Researcher: The target is an mRNA interferase, an enzyme that cleaves messenger RNA. Its site spans helices, strands and loops, and faces a 72-residue minibinder with two helices.

Target sequence: MAAKYAPERGDIVWLTFDPQAGHEQAGRRPALVLSPKAYNAKTSLALICPITSQTKGYPFEVALPNGHVNGVILADQVRNLDWTARRAEKISSVSDEVLSEVLAKLSALM

Starting binder: DKDKEKQKAEDMKQYEEFAAEMGALMRKHERPGRRLARKPGSKEEQALYRQALPIYDDIKEALEAFKAAFEQ

Here is the predicted structure of the unmutated complex.
């Protein structure tokens, strides 16, 4: 349909992080997209939650089901990032249940 | 053309649904800094409110940018 990929709400994507991004490690990191495709496509931005394999049992961690990406979604680290500059590449998608859990934890924090 | 009109209608629906969801989230919860000033809780609660502040601002910025993209 579209000639060019734009992240969709619920997508798990690779994002490229540069070394000068403070405490972030360089390289490709997975993240969950929270914002809808229309936003992402029109603005080149996306609201995302990082995914990490280094689970610590924090209340805002949301477990990923078995799949291509292992780890937890960090619902307390939402960021609005330029996905085009970070060369987003789709890995997979989460269920509506997982997405709802992330939003519930975000609501508890806010 | 008709494909553009269909895409614009779908985009508007996505905007409306997202804005309603995020707006409800933000209206339900005071901006974290204001909550701390009015009714500070435990040290843990205060740390969470400070953690939430940049997230609140990013979501608000995202809603404003989305709205601007449609108001041309």
């Amino acid at each position: 349909m579209a000639a060019k990929y734009a992240p969709e709400r619920g997508d798990i994507v690779w994002l490229t992080f540069d070394p000068q991004a403070g405490h972030e490690q360089a390289g490709r990191r997975p993240a969950l997209v929270l914002s809808p495709k229309a936003y992402n496509a029109k603005t080149s931005l996306a609201l995302i939650c990082p995914i990490t394999s280094q689970t610590k049992g924090y209340p805002f961690e949301v477990a990923l089901p078995n799949g291509h990406v292992n780890g937890v979604i960090l619902a307390d680290q939402v960021r609005n990032l330029d996905w085009t500059a970070r060369r987003a590449e789709k890995i997979s998608s989460v269920s509506d249940e997982v997405l709802s859990e992330v939003l519930a934890k975000l609501s508890a924090l806010m | 053309d008709k494909d553009k009109e269909k895409q614009k209608a779908e985009d508007m629906k996505q905007y409306e649904e997202f804005a309603a969801e995020m707006g409800a989230l933000m209206r339900k919860h005071e901006r974290p800094g204001r909550r701390l000033a009015r009714k500070p809780g435990s040290k843990e609660e205060q740390a969470l409110y400070r953690q939430a502040l940049p997230i609140y601002d990013d979501i608000k910025e995202a809603l404003e940018a989305f709205k601007a993209a449609f108001e041309q």

Modeller: All structures and outcomes here are computed, not measured. Each candidate carries substitutions in the binder and is compared with the baseline, the best design so far.

Researcher: Phenylalanine 18 to lysine, glutamate 21 to phenylalanine, leucine 48 to phenylalanine and alanine 65 to leucine come together. On the target, Phe18 packs against Ser35, Pro36 and Leu47; binder Glu21 salt-bridges target Arg9, Leu48 meets target Phe60, and Ala65 grazes target Tyr39 and Thr43. Which direction does binding move?

Modeller: Sharply downward in the prediction, with no reliable pose. Putting a charge against target Pro36 and Leu47 may be costly, though no substitution is isolated.

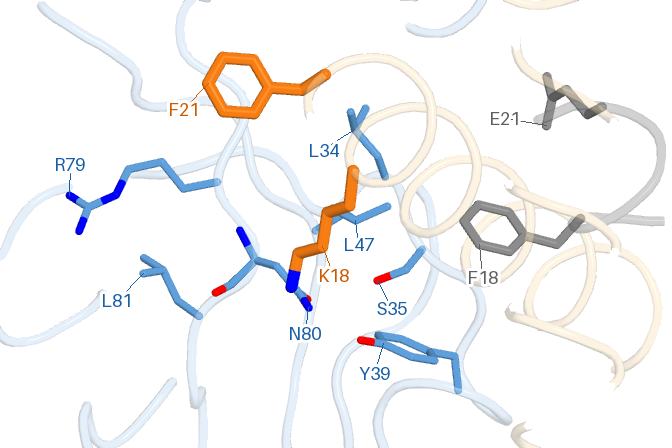
Phenylalanine 18 to lysine and glutamate 21 to phenylalanine, overlaid on the earlier pose, with old side chains gray, new ones orange, and target residues including Ser35 and Leu47 blue. Dashes in these pictures mark polar contacts in a single prediction; the text counts only contacts that most of the models share.

Researcher: Take phenylalanine 18 to aspartate, methionine 22 to leucine, leucine 48 to phenylalanine and phenylalanine 66 to leucine. Met22 grazes target Leu103, while Phe66 covers target Pro36, Ala38 and Tyr39. Would you expect these to destabilise the complex?

Modeller: Yes, severe destabilisation is predicted, and the placement is uncertain. Removing the aromatic rings around target Pro36 plausibly sacrifices hydrophobic packing.

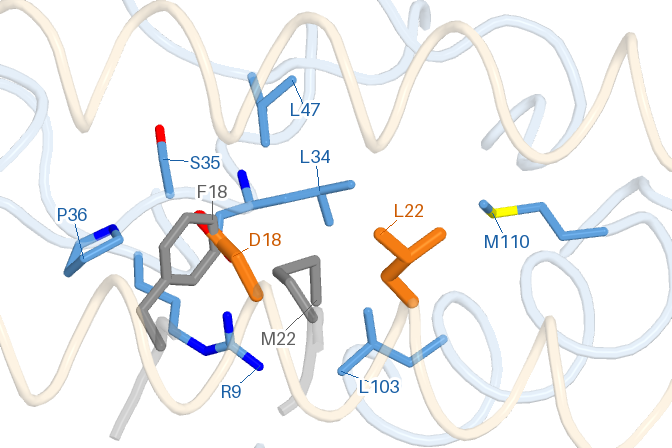
Phenylalanine 18 to aspartate and methionine 22 to leucine, overlaid on the earlier pose near target Pro36, Leu47 and Leu103.

Researcher: Consider aspartate 11 to glycine, glutamate 21 to aspartate, isoleucine 55 to tyrosine and alanine 62 to leucine. Asp11 salt-bridges target Lys42, Ile55 meets target Asp76 and Val78, and Ala62 sits against target Tyr39 and Leu47. Is association less stable?

Modeller: Yes, far less as modelled, with no dependable pose. Glycine cannot keep the salt bridge, and the larger side chains may crowd the second helix's interface.

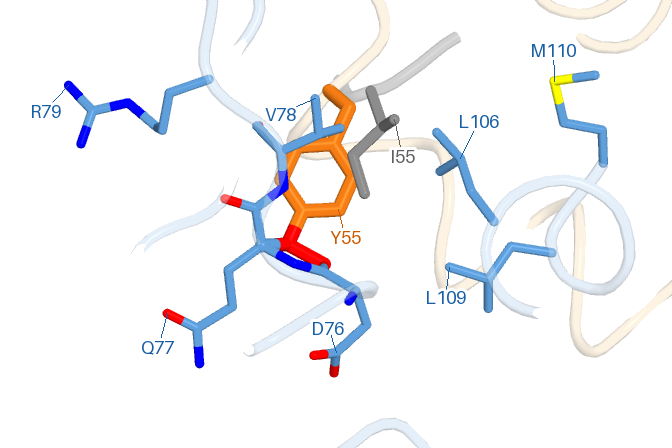
Isoleucine 55 to tyrosine, near target Asp76 and Val78.

Researcher: Another candidate combines glutamate 30 to methionine, alanine 52 to valine, isoleucine 59 to lysine and phenylalanine 66 to isoleucine. Glu30 brushes target Met110, Ala52 meets target Leu109, and Ile59 contacts target Leu47 and Met110. Is binding gained or reduced?

Modeller: Predicted binding is greatly reduced, leaving the contacts unresolved. Lysine may bury a charge, and isoleucine may cover less surface than the ring it replaces.

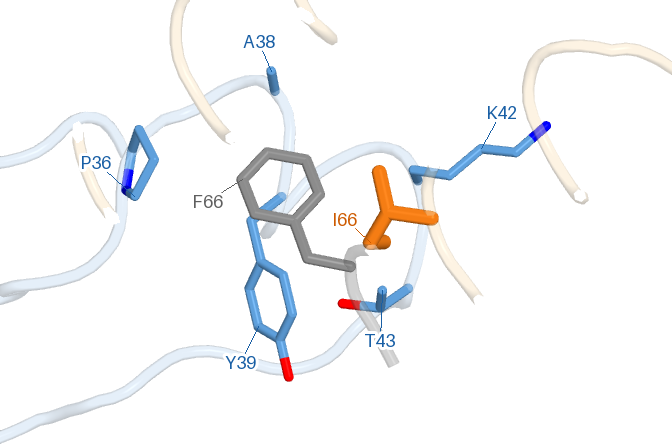
Phenylalanine 66 to isoleucine, near target Pro36, Ala38 and Tyr39.

Researcher: Binder Gln51 hydrogen-bonds to target Asp76, and Asp58 to target Asn80's backbone. Describe binding with glutamate 21 to glutamine, glutamine 51 to leucine, alanine 52 to tryptophan and aspartate 58 to histidine.

Modeller: It is predicted to bind much as the baseline does, so the start stays. His58 keeps the backbone bond and packs against target Arg79, perhaps offsetting the faint contacts of the other new residues.

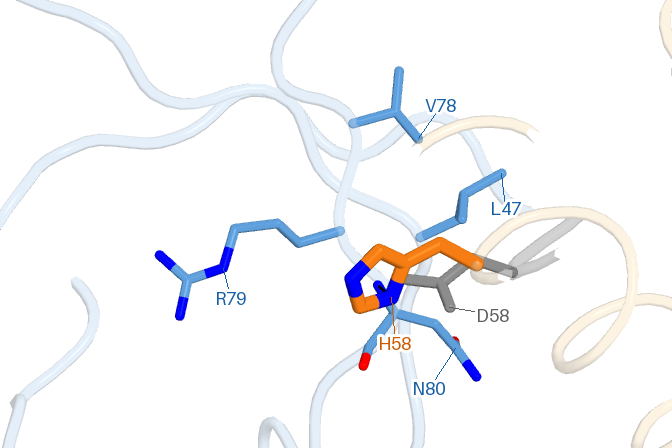
Aspartate 58 to histidine, near target Arg79 and Asn80.

Researcher: Binder Ala65 only skims target Tyr39 and Thr43. Should alanine 65 to lysine be avoided?

Modeller: No, it boosts predicted binding and becomes the baseline. Lys65 reaches Leu45 on a target strand, and binder Glu21 gains packing against target Leu103. Lysine's long hydrocarbon stem probably spans a gap that alanine cannot.

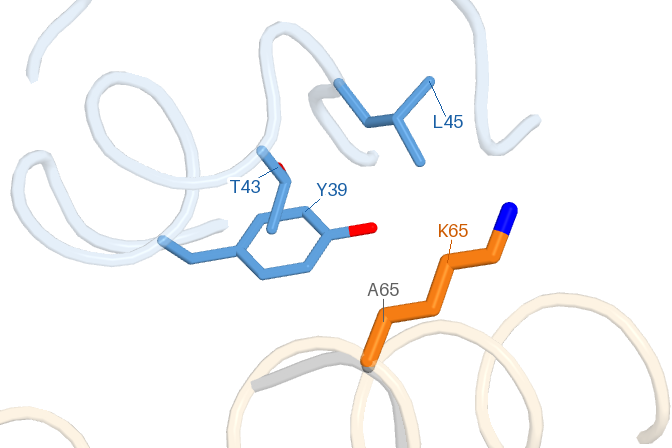
Alanine 65 to lysine, near target Tyr39, Thr43 and Leu45.

Researcher: Take glutamine 14 to glutamate, aspartate 58 to alanine and glutamate 71 to alanine. Gln14 rests on target Pro36 and Ala38, bonding to the latter's backbone; Glu71 has no lasting contact. Which way does binding move?

Modeller: Nowhere much; the prediction stays flat. Glu14 preserves those contacts, while Ala58 loses the bond to target Asn80, suggesting that bond is dispensable.

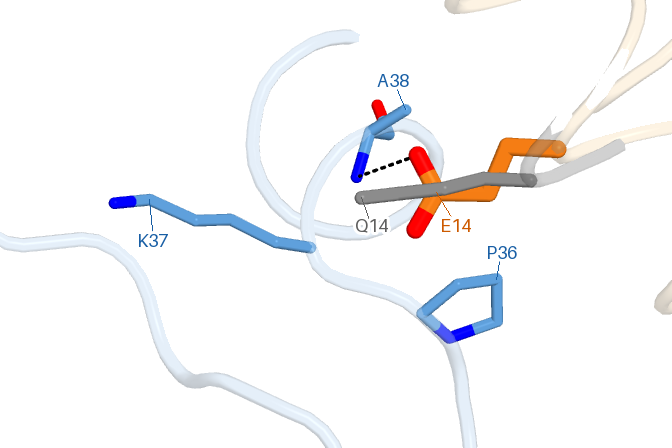
Glutamine 14 to glutamate, near target Pro36 and Ala38.

Researcher: Binder Lys65 lies against target Leu45. Would you expect lysine 65 to arginine to destabilise the complex?

Modeller: No, computed stability stays about the same, and lysine is kept. Arginine also reaches target Leu45, so either long, positive side chain seems suitable.

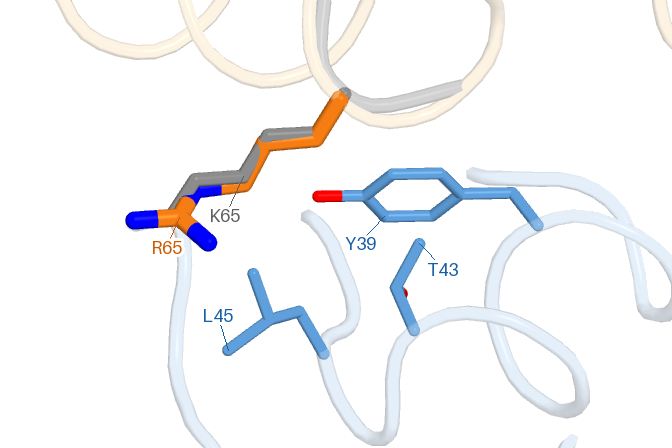
Lysine 65 to arginine, near target Leu45.

Researcher: Consider aspartate 58 to proline, phenylalanine 66 to tyrosine and phenylalanine 70 to histidine. The old residues touch the target at Asn80, the Pro36 patch and Lys42, respectively. Does association become less stable?

Modeller: Yes, much less in the prediction, and no convincing pose emerges. Since position 58 accepted histidine and alanine, proline's disruption of the helix is a reasonable suspect, though the other substitutions may contribute.

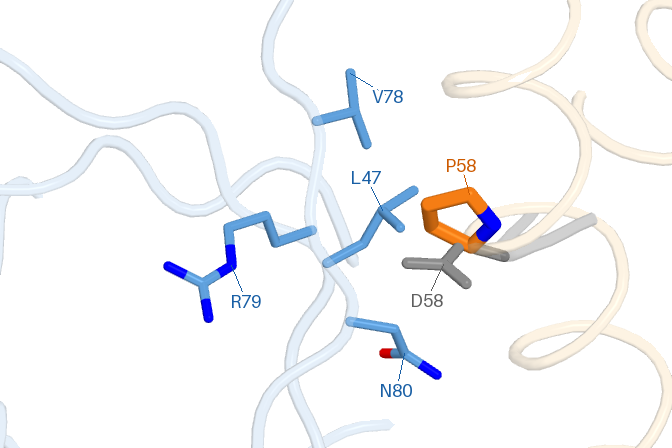
Aspartate 58 to proline, near target Arg79 and Asn80.

Researcher: Now proline 32 to arginine, glutamine 51 to arginine and alanine 52 to glycine. Pro32 grazes target Leu109 and Met110, Gln51 bonds to target Asp76, and both Gln51 and Ala52 meet target Leu109. Is binding gained or reduced?

Modeller: Gained, by a large predicted margin, making this the baseline. Arg32 hydrogen-bonds to the backbone of target Ala108 and Met110, Arg51 salt-bridges target Asp76, and Gly52 makes little contact. Binder Lys28 also engages target Ser107 and Met110. The added polar contacts may explain it, but credit cannot be divided here.

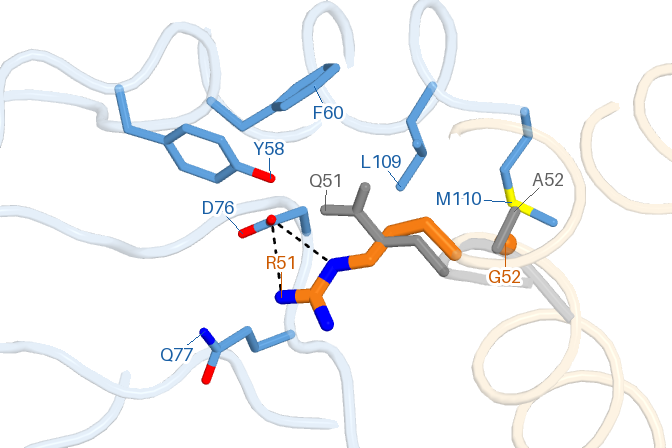
Glutamine 51 to arginine and alanine 52 to glycine, near target Asp76, Leu109 and Met110.

Researcher: Binder Gly52 hardly reaches target Met110. Describe binding with glycine 52 to alanine.

Modeller: Modelled binding roughly matches the baseline, which stays. Alanine packs against target Leu109 and Met110, while other contacts come and go. Glycine therefore seems unnecessary for the preceding gain.

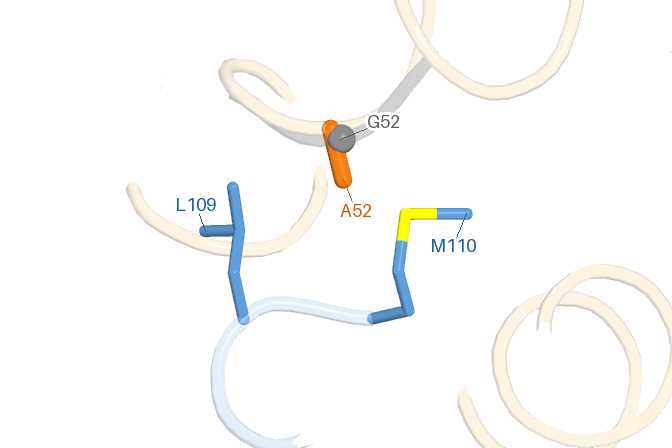
Glycine 52 to alanine, near target Leu109 and Met110.

Researcher: Binder Ile55 contacts target Asp76, Val78, Leu106 and Met110. Should isoleucine 55 to valine be avoided?

Modeller: Not necessarily; it is predicted to be neutral, and the baseline holds. Valine retains target Val78 and Met110, and binder Tyr56 gains packing on that methionine, possibly compensating for the smaller side chain.

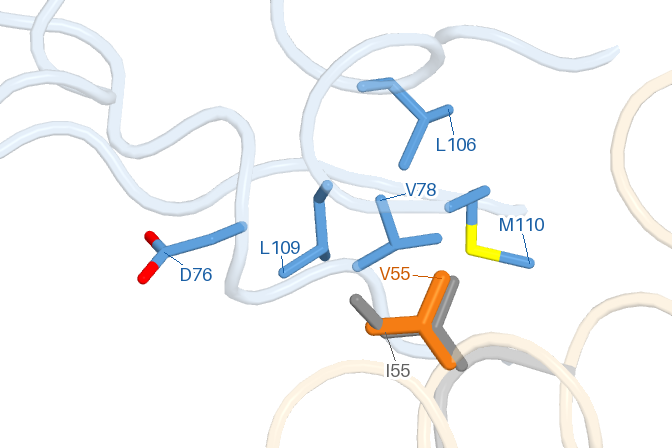
Isoleucine 55 to valine, near target Val78, Leu106 and Met110.

Researcher: Take phenylalanine 18 to histidine, leucine 25 to tyrosine, aspartate 58 to tryptophan and alanine 69 to tyrosine. Leu25 nestles against target Leu106, Ser107 and Met110, and Ala69 against target Lys42. Which direction does binding move?

Modeller: Steeply downward, as computed, without a trustworthy pose. Histidine is more polar than the ring it replaces beside target Leu47, and the added bulk elsewhere may obstruct close packing.

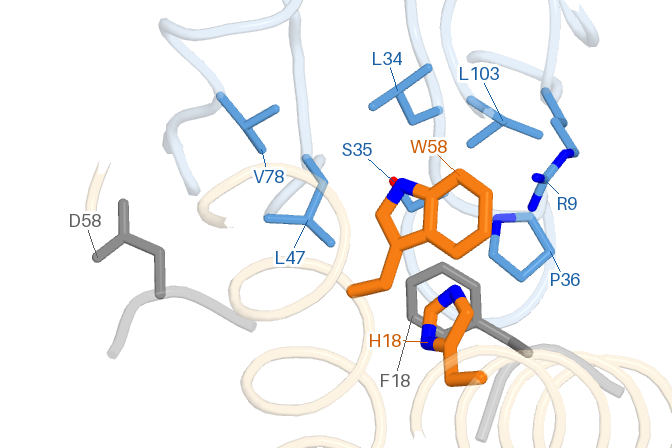
Phenylalanine 18 to histidine and aspartate 58 to tryptophan, overlaid on the earlier pose near target Pro36, Leu47 and Val78.

Researcher: Consider phenylalanine 18 to tyrosine, histidine 29 to isoleucine, arginine 32 to valine and alanine 62 to tryptophan. His29 and Arg32 bond to target Met110's backbone. Would you expect destabilisation?

Modeller: Yes, the prediction is much worse, with no settled arrangement. Tryptophan probably overfills alanine's space against target Tyr39 and Leu47, and isoleucine and valine offer no side-chain hydrogen bonds.

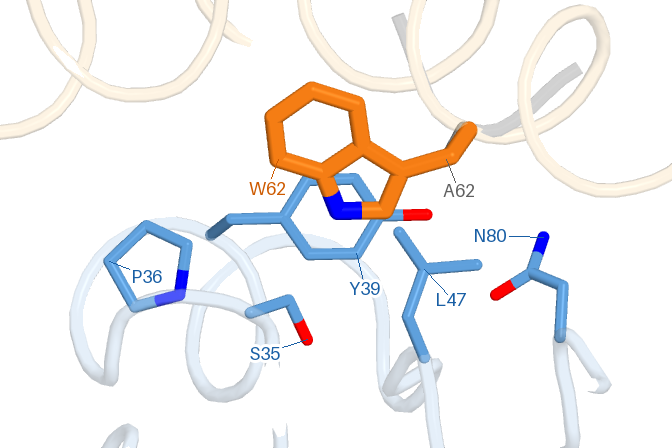
Alanine 62 to tryptophan, near target Tyr39 and Leu47.

Researcher: Now glutamine 14 to histidine, glutamate 61 to aspartate and lysine 65 to aspartate. Gln14 bonds to target Ala38, Glu61 bonds to target Asn80, and Lys65 meets target Leu45. Is association less stable?

Modeller: Yes, modelled association is less stable. Those hydrogen bonds disappear, as does binder Asp11's salt bridge to target Lys42. Asp65 still touches target Leu45, so the lost polar contacts or the reversed charge may be responsible.

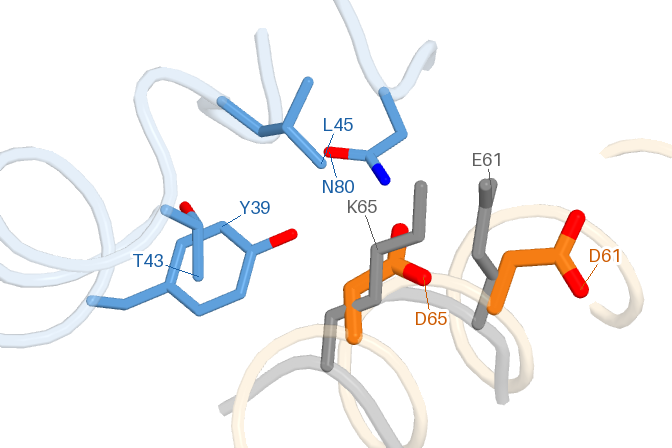
Lysine 65 to aspartate and glutamate 61 to aspartate, near target Leu45 and Asn80.

Researcher: Another candidate has methionine 22 to glutamine, lysine 28 to glutamine and glutamate 61 to aspartate. Met22 brushes target Leu47 and Leu103; Lys28 bonds to target Ser107 and lies against Met110. Is binding gained or reduced?

Modeller: Neither; the prediction is essentially unchanged. Gln22 stays peripheral, Gln28 bonds to the backbone of target Ser107 and Met110, and Asp61 reaches target Asn80 here. These polar replacements apparently do similar work.

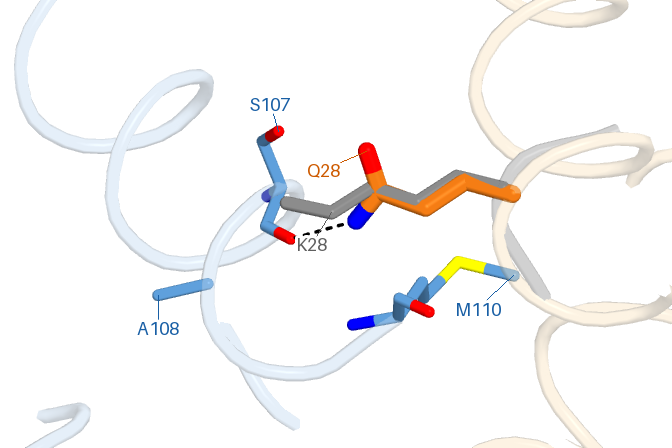
Lysine 28 to glutamine, near target Ser107 and Met110.

Researcher: Binder Arg51 salt-bridges target Asp76 and rests on target Leu109. Describe binding with arginine 51 to glutamine.

Modeller: Expected binding is about that of the baseline, which keeps arginine. Glutamine retains the packing and hydrogen-bonds to target Asp76. With reversals at 51 and 52 each neutral, binder Arg32 is the likeliest source of their shared gain, though it is never isolated.

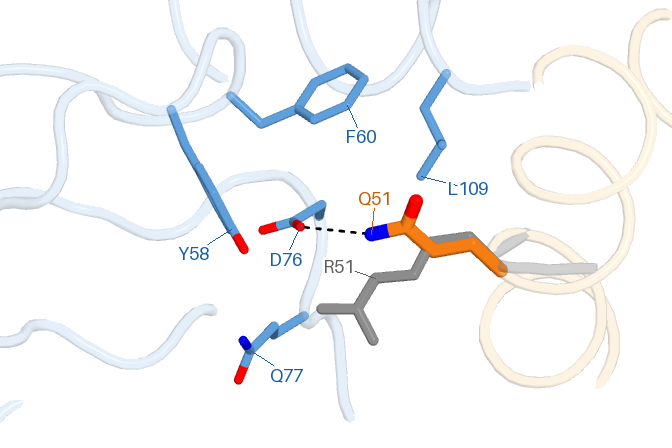
Arginine 51 to glutamine, near target Asp76 and Leu109.

Researcher: Binder Glu61 hydrogen-bonds to target Asn80. Should glutamate 61 to histidine be avoided?

Modeller: Not necessarily; it is computed to be neutral, and glutamate stays. Histidine bonds to the same residue, suggesting that negative charge is unnecessary here.

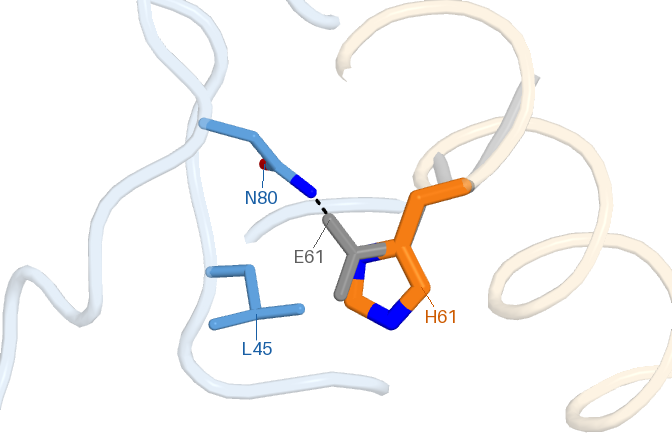
Glutamate 61 to histidine, near target Leu45 and Asn80.

Researcher: Take leucine 48 to isoleucine, glycine 52 to alanine, isoleucine 55 to valine and phenylalanine 70 to leucine. Leu48 meets target Phe60 and Leu109, and Phe70 meets target Lys42. Which way does binding move?

Modeller: Upward in the prediction, and all are carried forward. Binder Ile48, Ala52 and Val55 gather around target Leu109, while Leu70 keeps contact with target Lys42. The substitutions at 52 and 55 were neutral alone, so the others, or a better combined fit, may account for it; the contacts don't settle which.

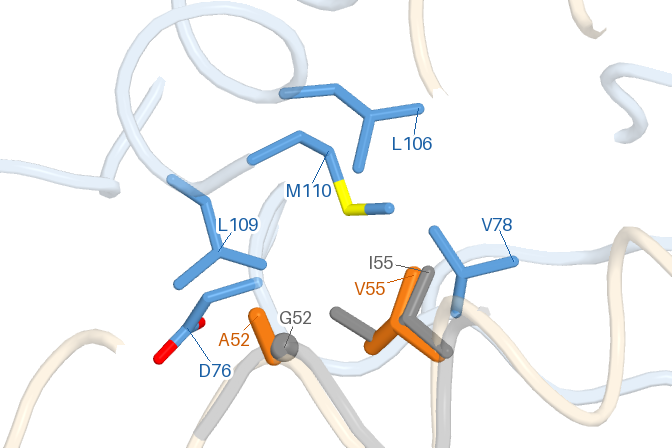
Isoleucine 55 to valine and glycine 52 to alanine, near target Val78, Leu109 and Met110.

Researcher: Which design ranks best overall?

Modeller: That candidate, with a confidently modelled interface and far better predicted binding than the start: DKDKEKQKAEDMKQYEEFAAEMGALMRKHERRGRRLARKPGSKEEQAIYRRALPVYDDIKEALEKFKAALEQ

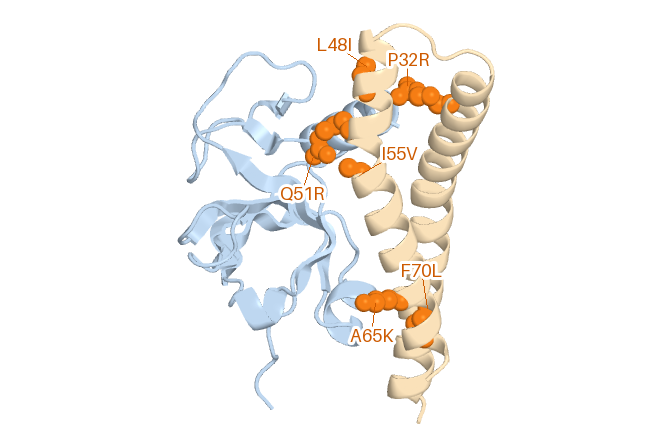
The whole final complex, target pale blue and binder pale orange, with side chains that differ from the start as orange spheres.

Researcher: What does this target want from a binder?

Modeller: The predictions favor binder Phe18 and Phe66 around target Pro36, small Ala62 against target Tyr39 and Leu47, and modest hydrophobic side chains at binder positions 25, 48, 52 and 55, facing target Leu109 or Met110. Much of that is inferred from grouped substitutions. The clearest individual preference is lysine or arginine at binder position 65, reaching target Leu45.

They also favor hydrogen bonds from binder positions 28, 29 and 32, probably Arg32 especially, to the target backbone from Ser107 to Met110. Binder Asp11 and glutamine or glutamate at 14 appear useful near target Lys42 and Ala38, while binder positions 51, 58 and 61 tolerate alternatives. The predictions argue against charges at binder positions 18 and 59, bulk at 62 and proline at 58, although each appeared only alongside other substitutions.